Client: The target is a carrier domain-containing protein from Pseudomonadota.

Target sequence: MSARELWLKQALSELLEVDAAQISVTQTFAEQGVDSLIGLRLTRKLEDALGVEVDLEWLFDHPSIHALAQFLDSRFGALDATPSRMDHQRRIDA

Starting binder: MEEEEEEFERLLRRLRNRADARRVLERLVEIAERLLERSRDRDREKRENIKQLLRAILRLKRRIEEYSIKRLARVIKIYFKAIIKLKREA

Folding the sequences together gives this model.
């Protein structure tokens, strides 16, 4: 699981008020109970974390954590993978 | 509120070009601004969500040439549904 996927998983678990283990990175946001309002809150968390403007429609164009993470990585480069560096991995186990 | 939703749906159905899309986006901005004006200062999260939505709508309006007409209609509907949800929370 990429660092972007892990971050999105944790963020969404907070917004939906469920355990992160219940969040699927492959099922759609809509299937997991994300409506436009929760989606808007997720974009705000993303804007704060990325330091760039994030459009709500991106969540609909890339409607799962996996798809959105791929889009964000392709557009902004892989987010800092510091916690998951290979040679002396201190992997983020979430 | 039903009148505004019906008017908006009518405008979306008439979306044939970017000039029409710009007019619809301007209407959406007006709706969001009215919602912000009617909200209480103590409803901080709601007000911040409205402000974020306004910024997103204005960004879309600035980048209107980057979108197909079909995509504009879809994205505008997404933002409108978000506004409606915020209104219902009030």

Consultant: Nothing here is measured in a lab; every structure and outcome is a computed prediction.

Client: Does binding get better or worse with tyrosine in place of the binder's Leu53?

Consultant: Worse, the predictions say. Leucine only grazes the target's Leu40, while tyrosine reaches its Ser36, Leu37 and Leu40 and adds hydrogen bonds. But the binder shifts, and its Asn49 and Gln52 lose hold of Leu40. The ring may fit only by displacing its neighbors.

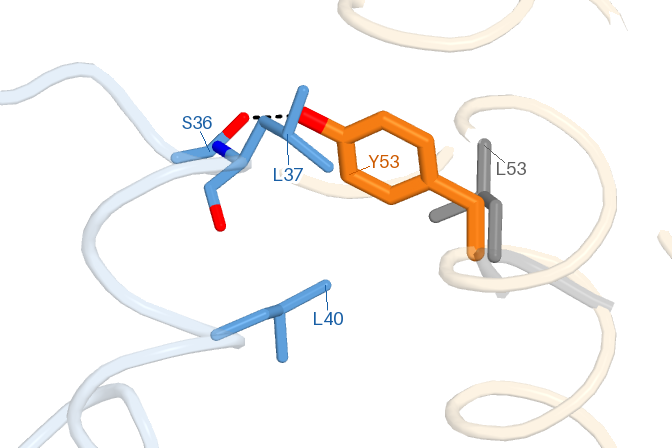
Tyrosine replacing Leu53 near the target's Ser36, Leu37 and Leu40, with the old binder overlaid on the new pose, the old side chain gray, the new orange and target residues blue. Only one of the repeated predictions is pictured each time, with dashes for its possible hydrogen bonds; the text goes by what most predictions agree on, which may be fewer bonds.

Client: Histidine in place of Tyr79: good idea or bad?

Consultant: Good idea; predicted affinity rises. This helix 4 position still rests against the target's Leu56 but drops a hydrogen bond to its Glu57. The smaller ring may fit more easily, though the contacts don't explain the gain. This design becomes the incumbent.

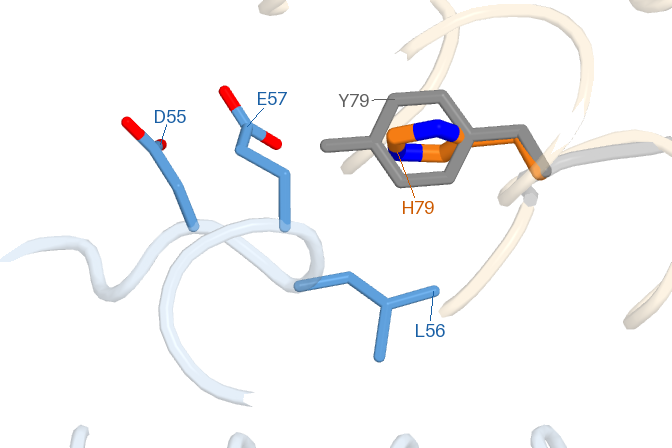
Histidine replacing Tyr79 near the target's Asp55, Leu56 and Glu57.

Client: With leucine in place of Glu48 and methionine in place of Arg71, would binding suffer?

Consultant: Yes, badly, in the model, which finds no reliable pose. Glu48 hardly meets the target, but Arg71 forms a salt bridge with its Asp61 that neutral methionine cannot. That loss is a plausible cause, though neither change is isolated.

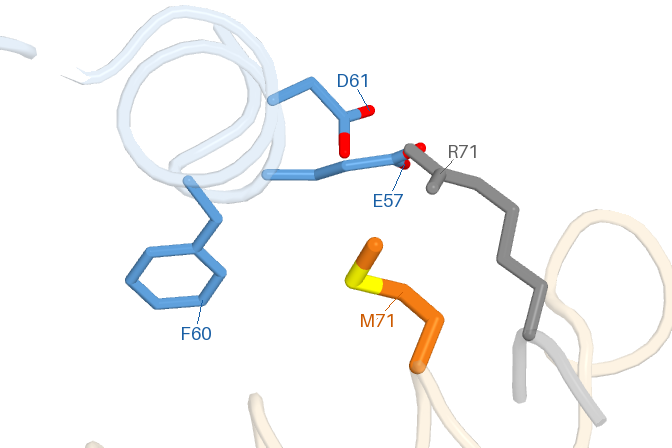
Methionine replacing Arg71 near the target's Glu57, Phe60 and Asp61.

Client: True or false: valine in place of Arg71, with leucine in place of Ile78, costs binding.

Consultant: True; the predicted loss is large, and the docking becomes uncertain. Valine also cannot pair with the target's Asp61, and leucine reshapes a side chain nestled against the target's Leu56, Glu57 and Phe60. Either could be responsible.

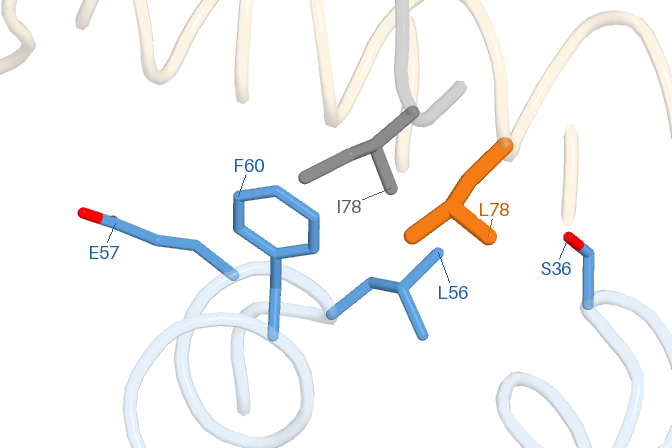
Leucine replacing Ile78 near the target's Leu56, Glu57 and Phe60.

Client: Is it better or worse with asparagine in place of Arg74 and tyrosine in place of Lys81?

Consultant: Far worse, most likely, with no dependable complex predicted. Asparagine gives up another salt bridge to the target's Asp61, while tyrosine puts a bulky ring where lysine just brushes the target's Ser36. This design cannot separate the two.

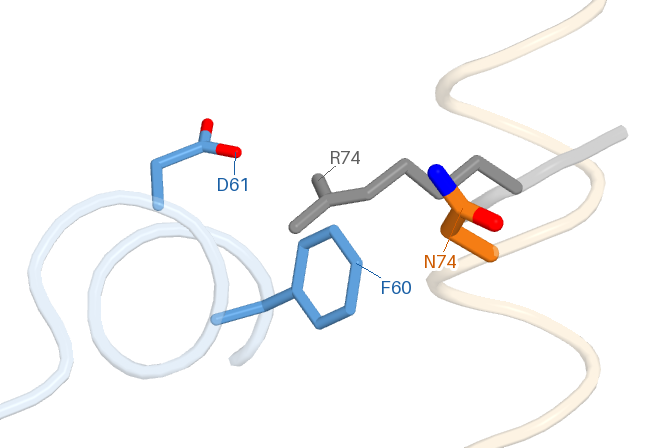
Asparagine replacing Arg74 near the target's Phe60 and Asp61.

Client: Phenylalanine in place of Arg59 and lysine in place of Arg63: good idea or bad?

Consultant: Bad idea; predicted binding drops sharply, leaving no trustworthy pose. From helix 3, Arg59 pairs with the target's Glu47, Glu53 and Asp55, and Arg63 with Asp55 too. Lysine keeps the positive charge, so I suspect the uncharged ring facing that acidic patch.

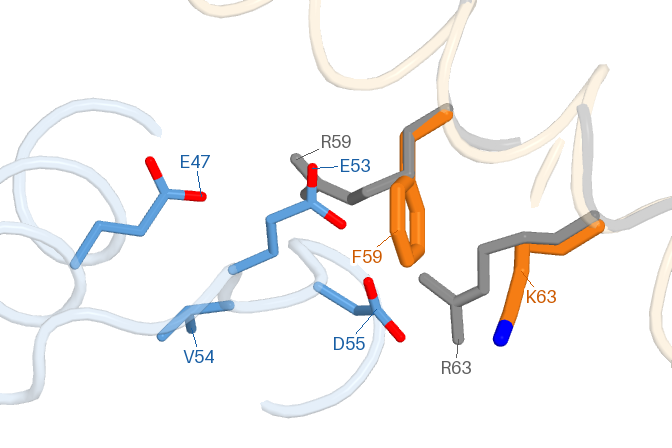
Phenylalanine and lysine replacing Arg59 and Arg63, overlaid on the earlier pose near the target's Glu47, Glu53 and Asp55.

Client: Would glutamine in place of Asn49 and lysine in place of Val75 hurt binding?

Consultant: Yes, a large loss is expected, and the placement is unclear. Asn49 lies against the target's Leu37 and Arg41, and Val75 against its Glu57. Lysine might seem to suit that glutamate, but both replacements are longer and one may not fit.

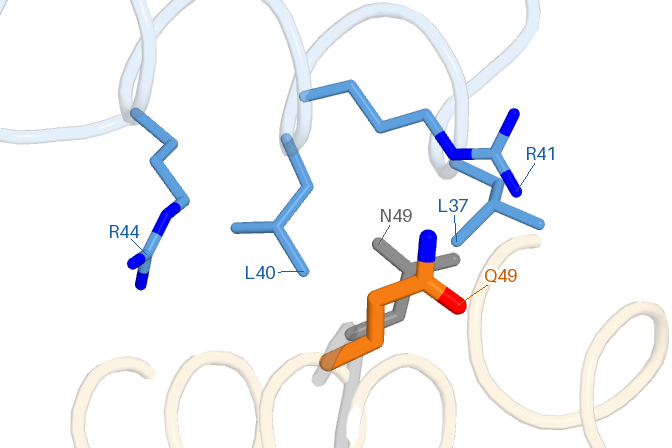
Glutamine replacing Asn49 near the target's Leu37, Leu40 and Arg41.

Client: True or false: lysine in place of Tyr67, with asparagine in place of Val75, weakens binding.

Consultant: True, and heavily, by prediction. Position 67, in a loop, trades a hydrogen bond to the target's Glu57 for salt bridges with Glu57 and the target's Asp55. But asparagine loses most of valine's packing on Glu57, and the binder's Arg59 lets go of Asp55. New charge pairs may not repay disturbed ones.

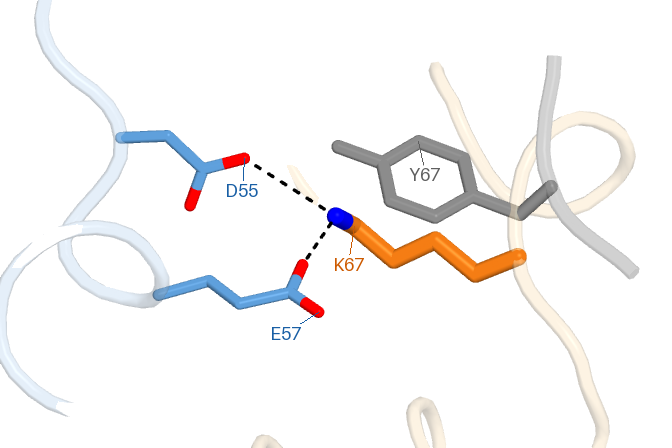
Lysine replacing Tyr67 near the target's Asp55 and Glu57.

Client: Better or worse with tryptophan in place of Leu53?

Consultant: Much worse, according to the model. Tryptophan meets the target's Leu40, as leucine does in the incumbent, with no new partner, and the binder's Glu45 loses a salt bridge to the target's Arg41. As with tyrosine, a large ring seems to fit poorly.

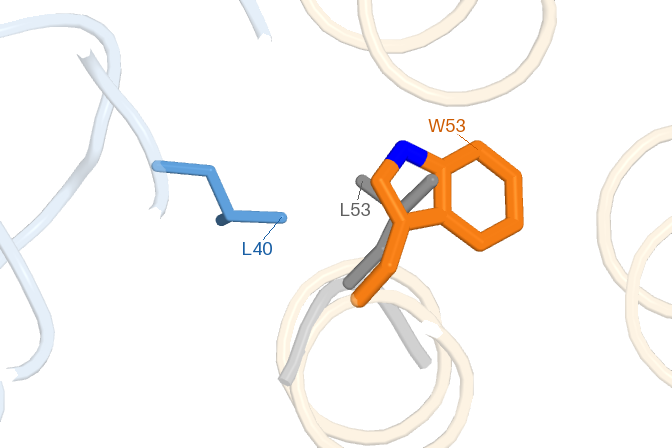
Tryptophan replacing Leu53 beside the target's Leu40.

Client: What about lysine in place of Ala56, good or bad?

Consultant: Good; computed affinity goes up. Alanine, on helix 3, makes no lasting contact. Lysine lies along the target's Leu40, pairs with its Glu47 and hydrogen-bonds to its Val54 backbone, taking over those two polar links from the binder's Arg59. A greasy stem with a charged tip seems to suit this mixed surface. This is the new incumbent.

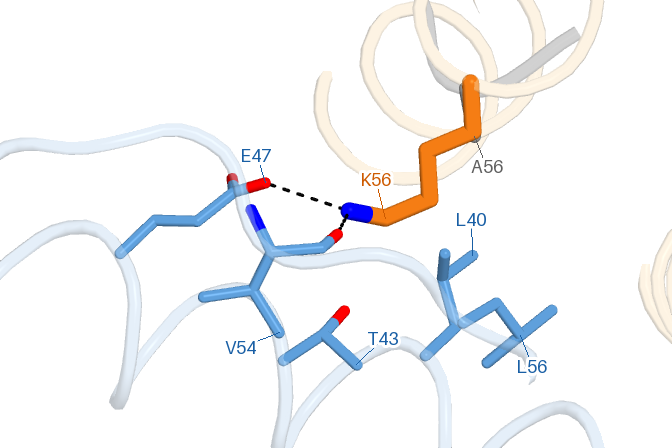
Lysine replacing Ala56 near the target's Leu40, Glu47 and Val54.

Client: Would binding suffer with aspartate in place of Asn49 and leucine in place of Gln52?

Consultant: No, it is predicted to improve. Aspartate turns glancing contacts into salt bridges with the target's Arg41 and Arg44. Leucine gives up a hydrogen bond to the target's Glu47 but keeps packing against its Leu40 and Arg44, now with a nonpolar side chain. Either may help, and both enter the incumbent.

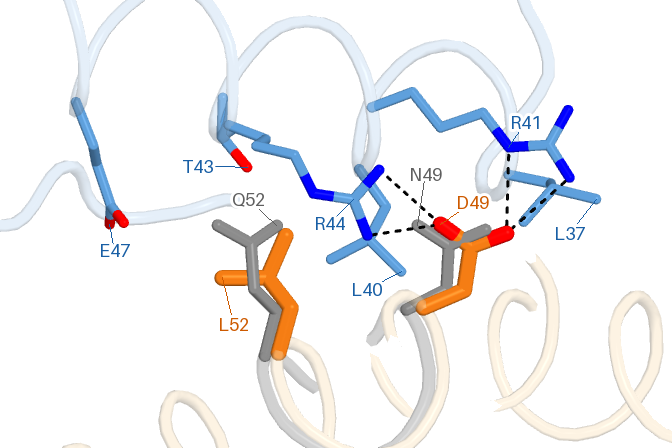
Aspartate and leucine replacing Asn49 and Gln52 near the target's Leu40, Arg41 and Arg44.

Client: True or false: tyrosine in place of Asp49, with glycine in place of Ala82, loses binding.

Consultant: True, as modelled. Tyrosine touches the target's Leu40 and hydrogen-bonds to its Arg41, but forfeits both salt bridges. Glycine removes the methyl group resting on the target's Ser36 and could loosen helix 4. Both may contribute.

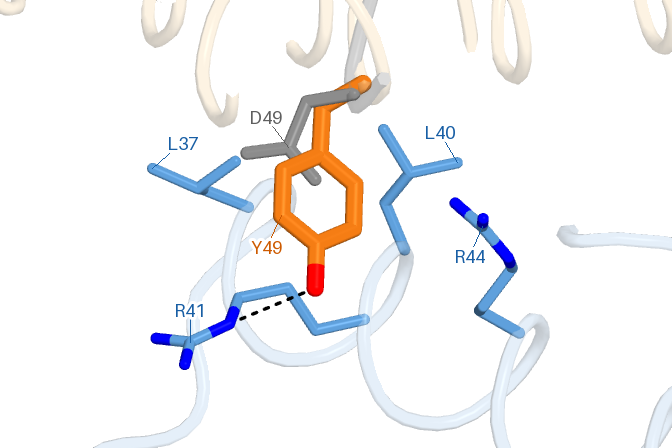
Tyrosine replacing Asp49 near the target's Leu40, Arg41 and Arg44.

Client: Would glutamine in place of Glu89 help binding or hinder it?

Consultant: Neither, the model suggests. Both versions of this tail residue only skim the target's Leu37, and glutamine also skims its Arg41, so little seems to depend on the charge. Glu89 stays.

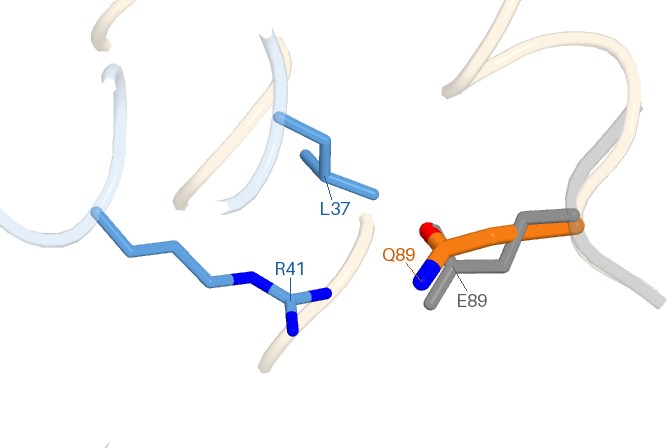
Glutamine replacing Glu89 near the target's Leu37 and Arg41.

Client: Arginine in place of Asp49 and tyrosine in place of Leu53: good idea or bad?

Consultant: Bad; expected binding falls steeply, and no convincing pose emerges. Arginine brings positive charge to where aspartate pairs with the target's Arg41 and Arg44, probably repelling them. The tyrosine, already unfavorable alone, may add to the damage.

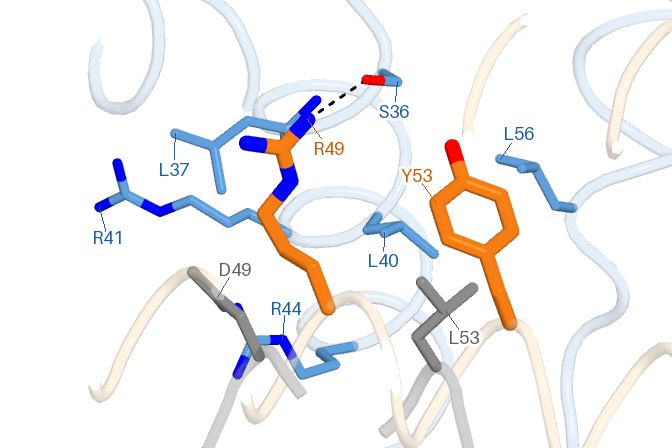
Arginine and tyrosine replacing Asp49 and Leu53 near the target's Leu40, Arg41 and Arg44.

Client: With leucine in place of Lys85 and isoleucine in place of Leu86, would binding suffer?

Consultant: No, predicted binding improves. Near the end of helix 4, Leu85 surrenders a salt bridge to the target's Asp35 but covers its Asp35, Ser36 and Leu37. Ile86 touches Leu37 more lightly than leucine does, and the binder's Asp49 loses its bridge to the target's Arg44. Nonpolar cover at 85 may outweigh those losses, though neither change appears alone. The incumbent takes both.

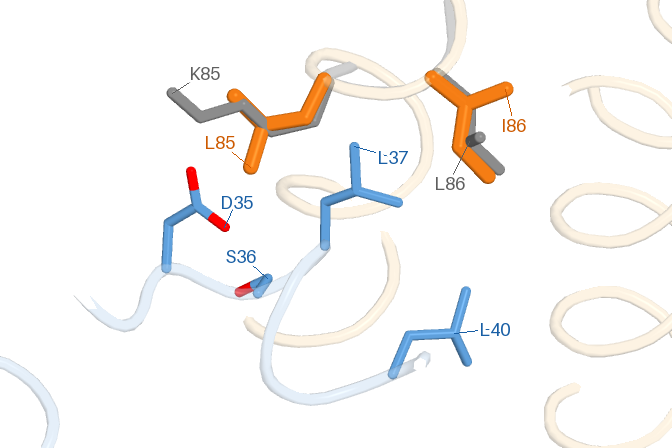
Leucine and isoleucine replacing Lys85 and Leu86 near the target's Asp35, Ser36 and Leu37.

Client: True or false: isoleucine in place of Phe8 costs some binding.

Consultant: False; predicted binding is about the same. This helix 1 position has no regular contact with the target either way. Phe8 stays.

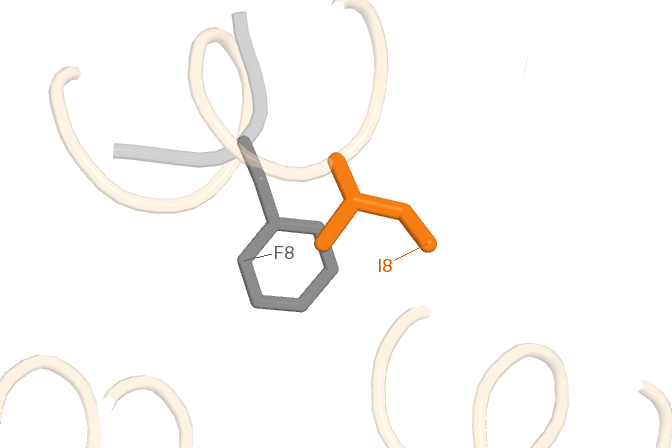
Isoleucine replacing Phe8, with no target residue close enough to draw.

Client: Better or worse with threonine in place of Arg74?

Consultant: Most likely neither, by prediction. The salt bridge to the target's Asp61 disappears, perhaps tolerably because the binder's Arg71 still supplies one. That casts suspicion on tyrosine at 81 in the earlier pair, although the replacement and incumbent both differ. Arg74 stays.

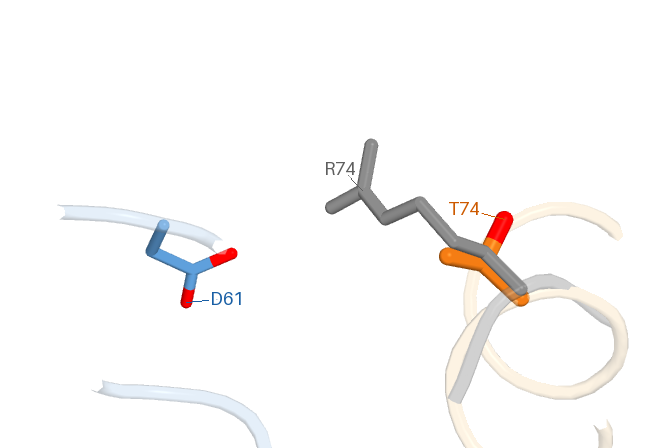
Threonine replacing Arg74 near the target's Asp61.

Client: Glutamate in place of Val29 and serine in place of Glu66: good or bad?

Consultant: Neither, really; computed binding holds steady. These positions, on helices 2 and 3, make no sustained target contact before or after. The incumbent stands.

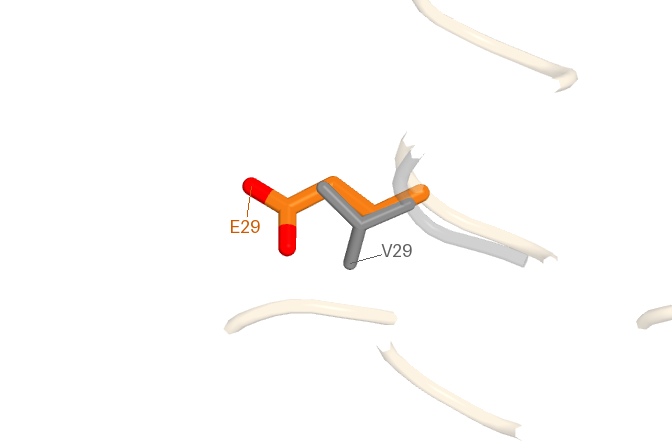
Glutamate replacing Val29, with no target residue close enough to draw.

Client: Which design is best overall?

Consultant: The one carrying Asp49, Leu52, Lys56, His79, Leu85 and Ile86. It is predicted to bind far better than the start, with a confidently modelled interface.

Its sequence: MEEEEEEFERLLRRLRNRADARRVLERLVEIAERLLERSRDRDREKREDIKLLLRKILRLKRRIEEYSIKRLARVIKIHFKAIILIKREA

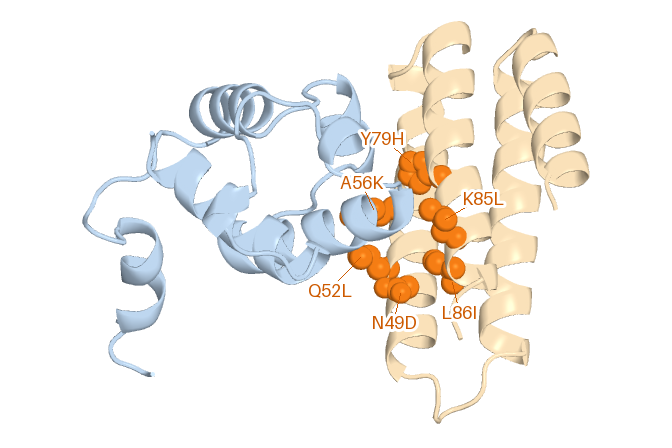
The final complex, with the target pale blue, the binder pale orange and the changed side chains as orange spheres.

Client: So what does this target want from a binder?

Consultant: The predictions favor modest-sized side chains over its nonpolar patches, with matching charges around them. On helix 3, that means leucines at 52 and 53 against the target's Leu40, and aspartate at 49 facing its Arg41. Lysine at 56 and arginines at 59 and 63 meet the target's acidic Glu47, Glu53 and Asp55.

On helix 4, they favor Val75, Ile78 and His79 along the target's Leu56, Glu57 and Phe60, Ala82 and Leu85 over its Asp35 to Leu37 stretch, and Arg71 opposite its Asp61. The binder's Arg74 and Glu89 look replaceable.

They disfavor large rings at 53 and, on evidence from paired changes only, positive charge at 49, polar residues at 75 and removing the charge at 59 or 71. Extra hydrogen bonds or salt bridges seem to help little when they disturb the surrounding fit.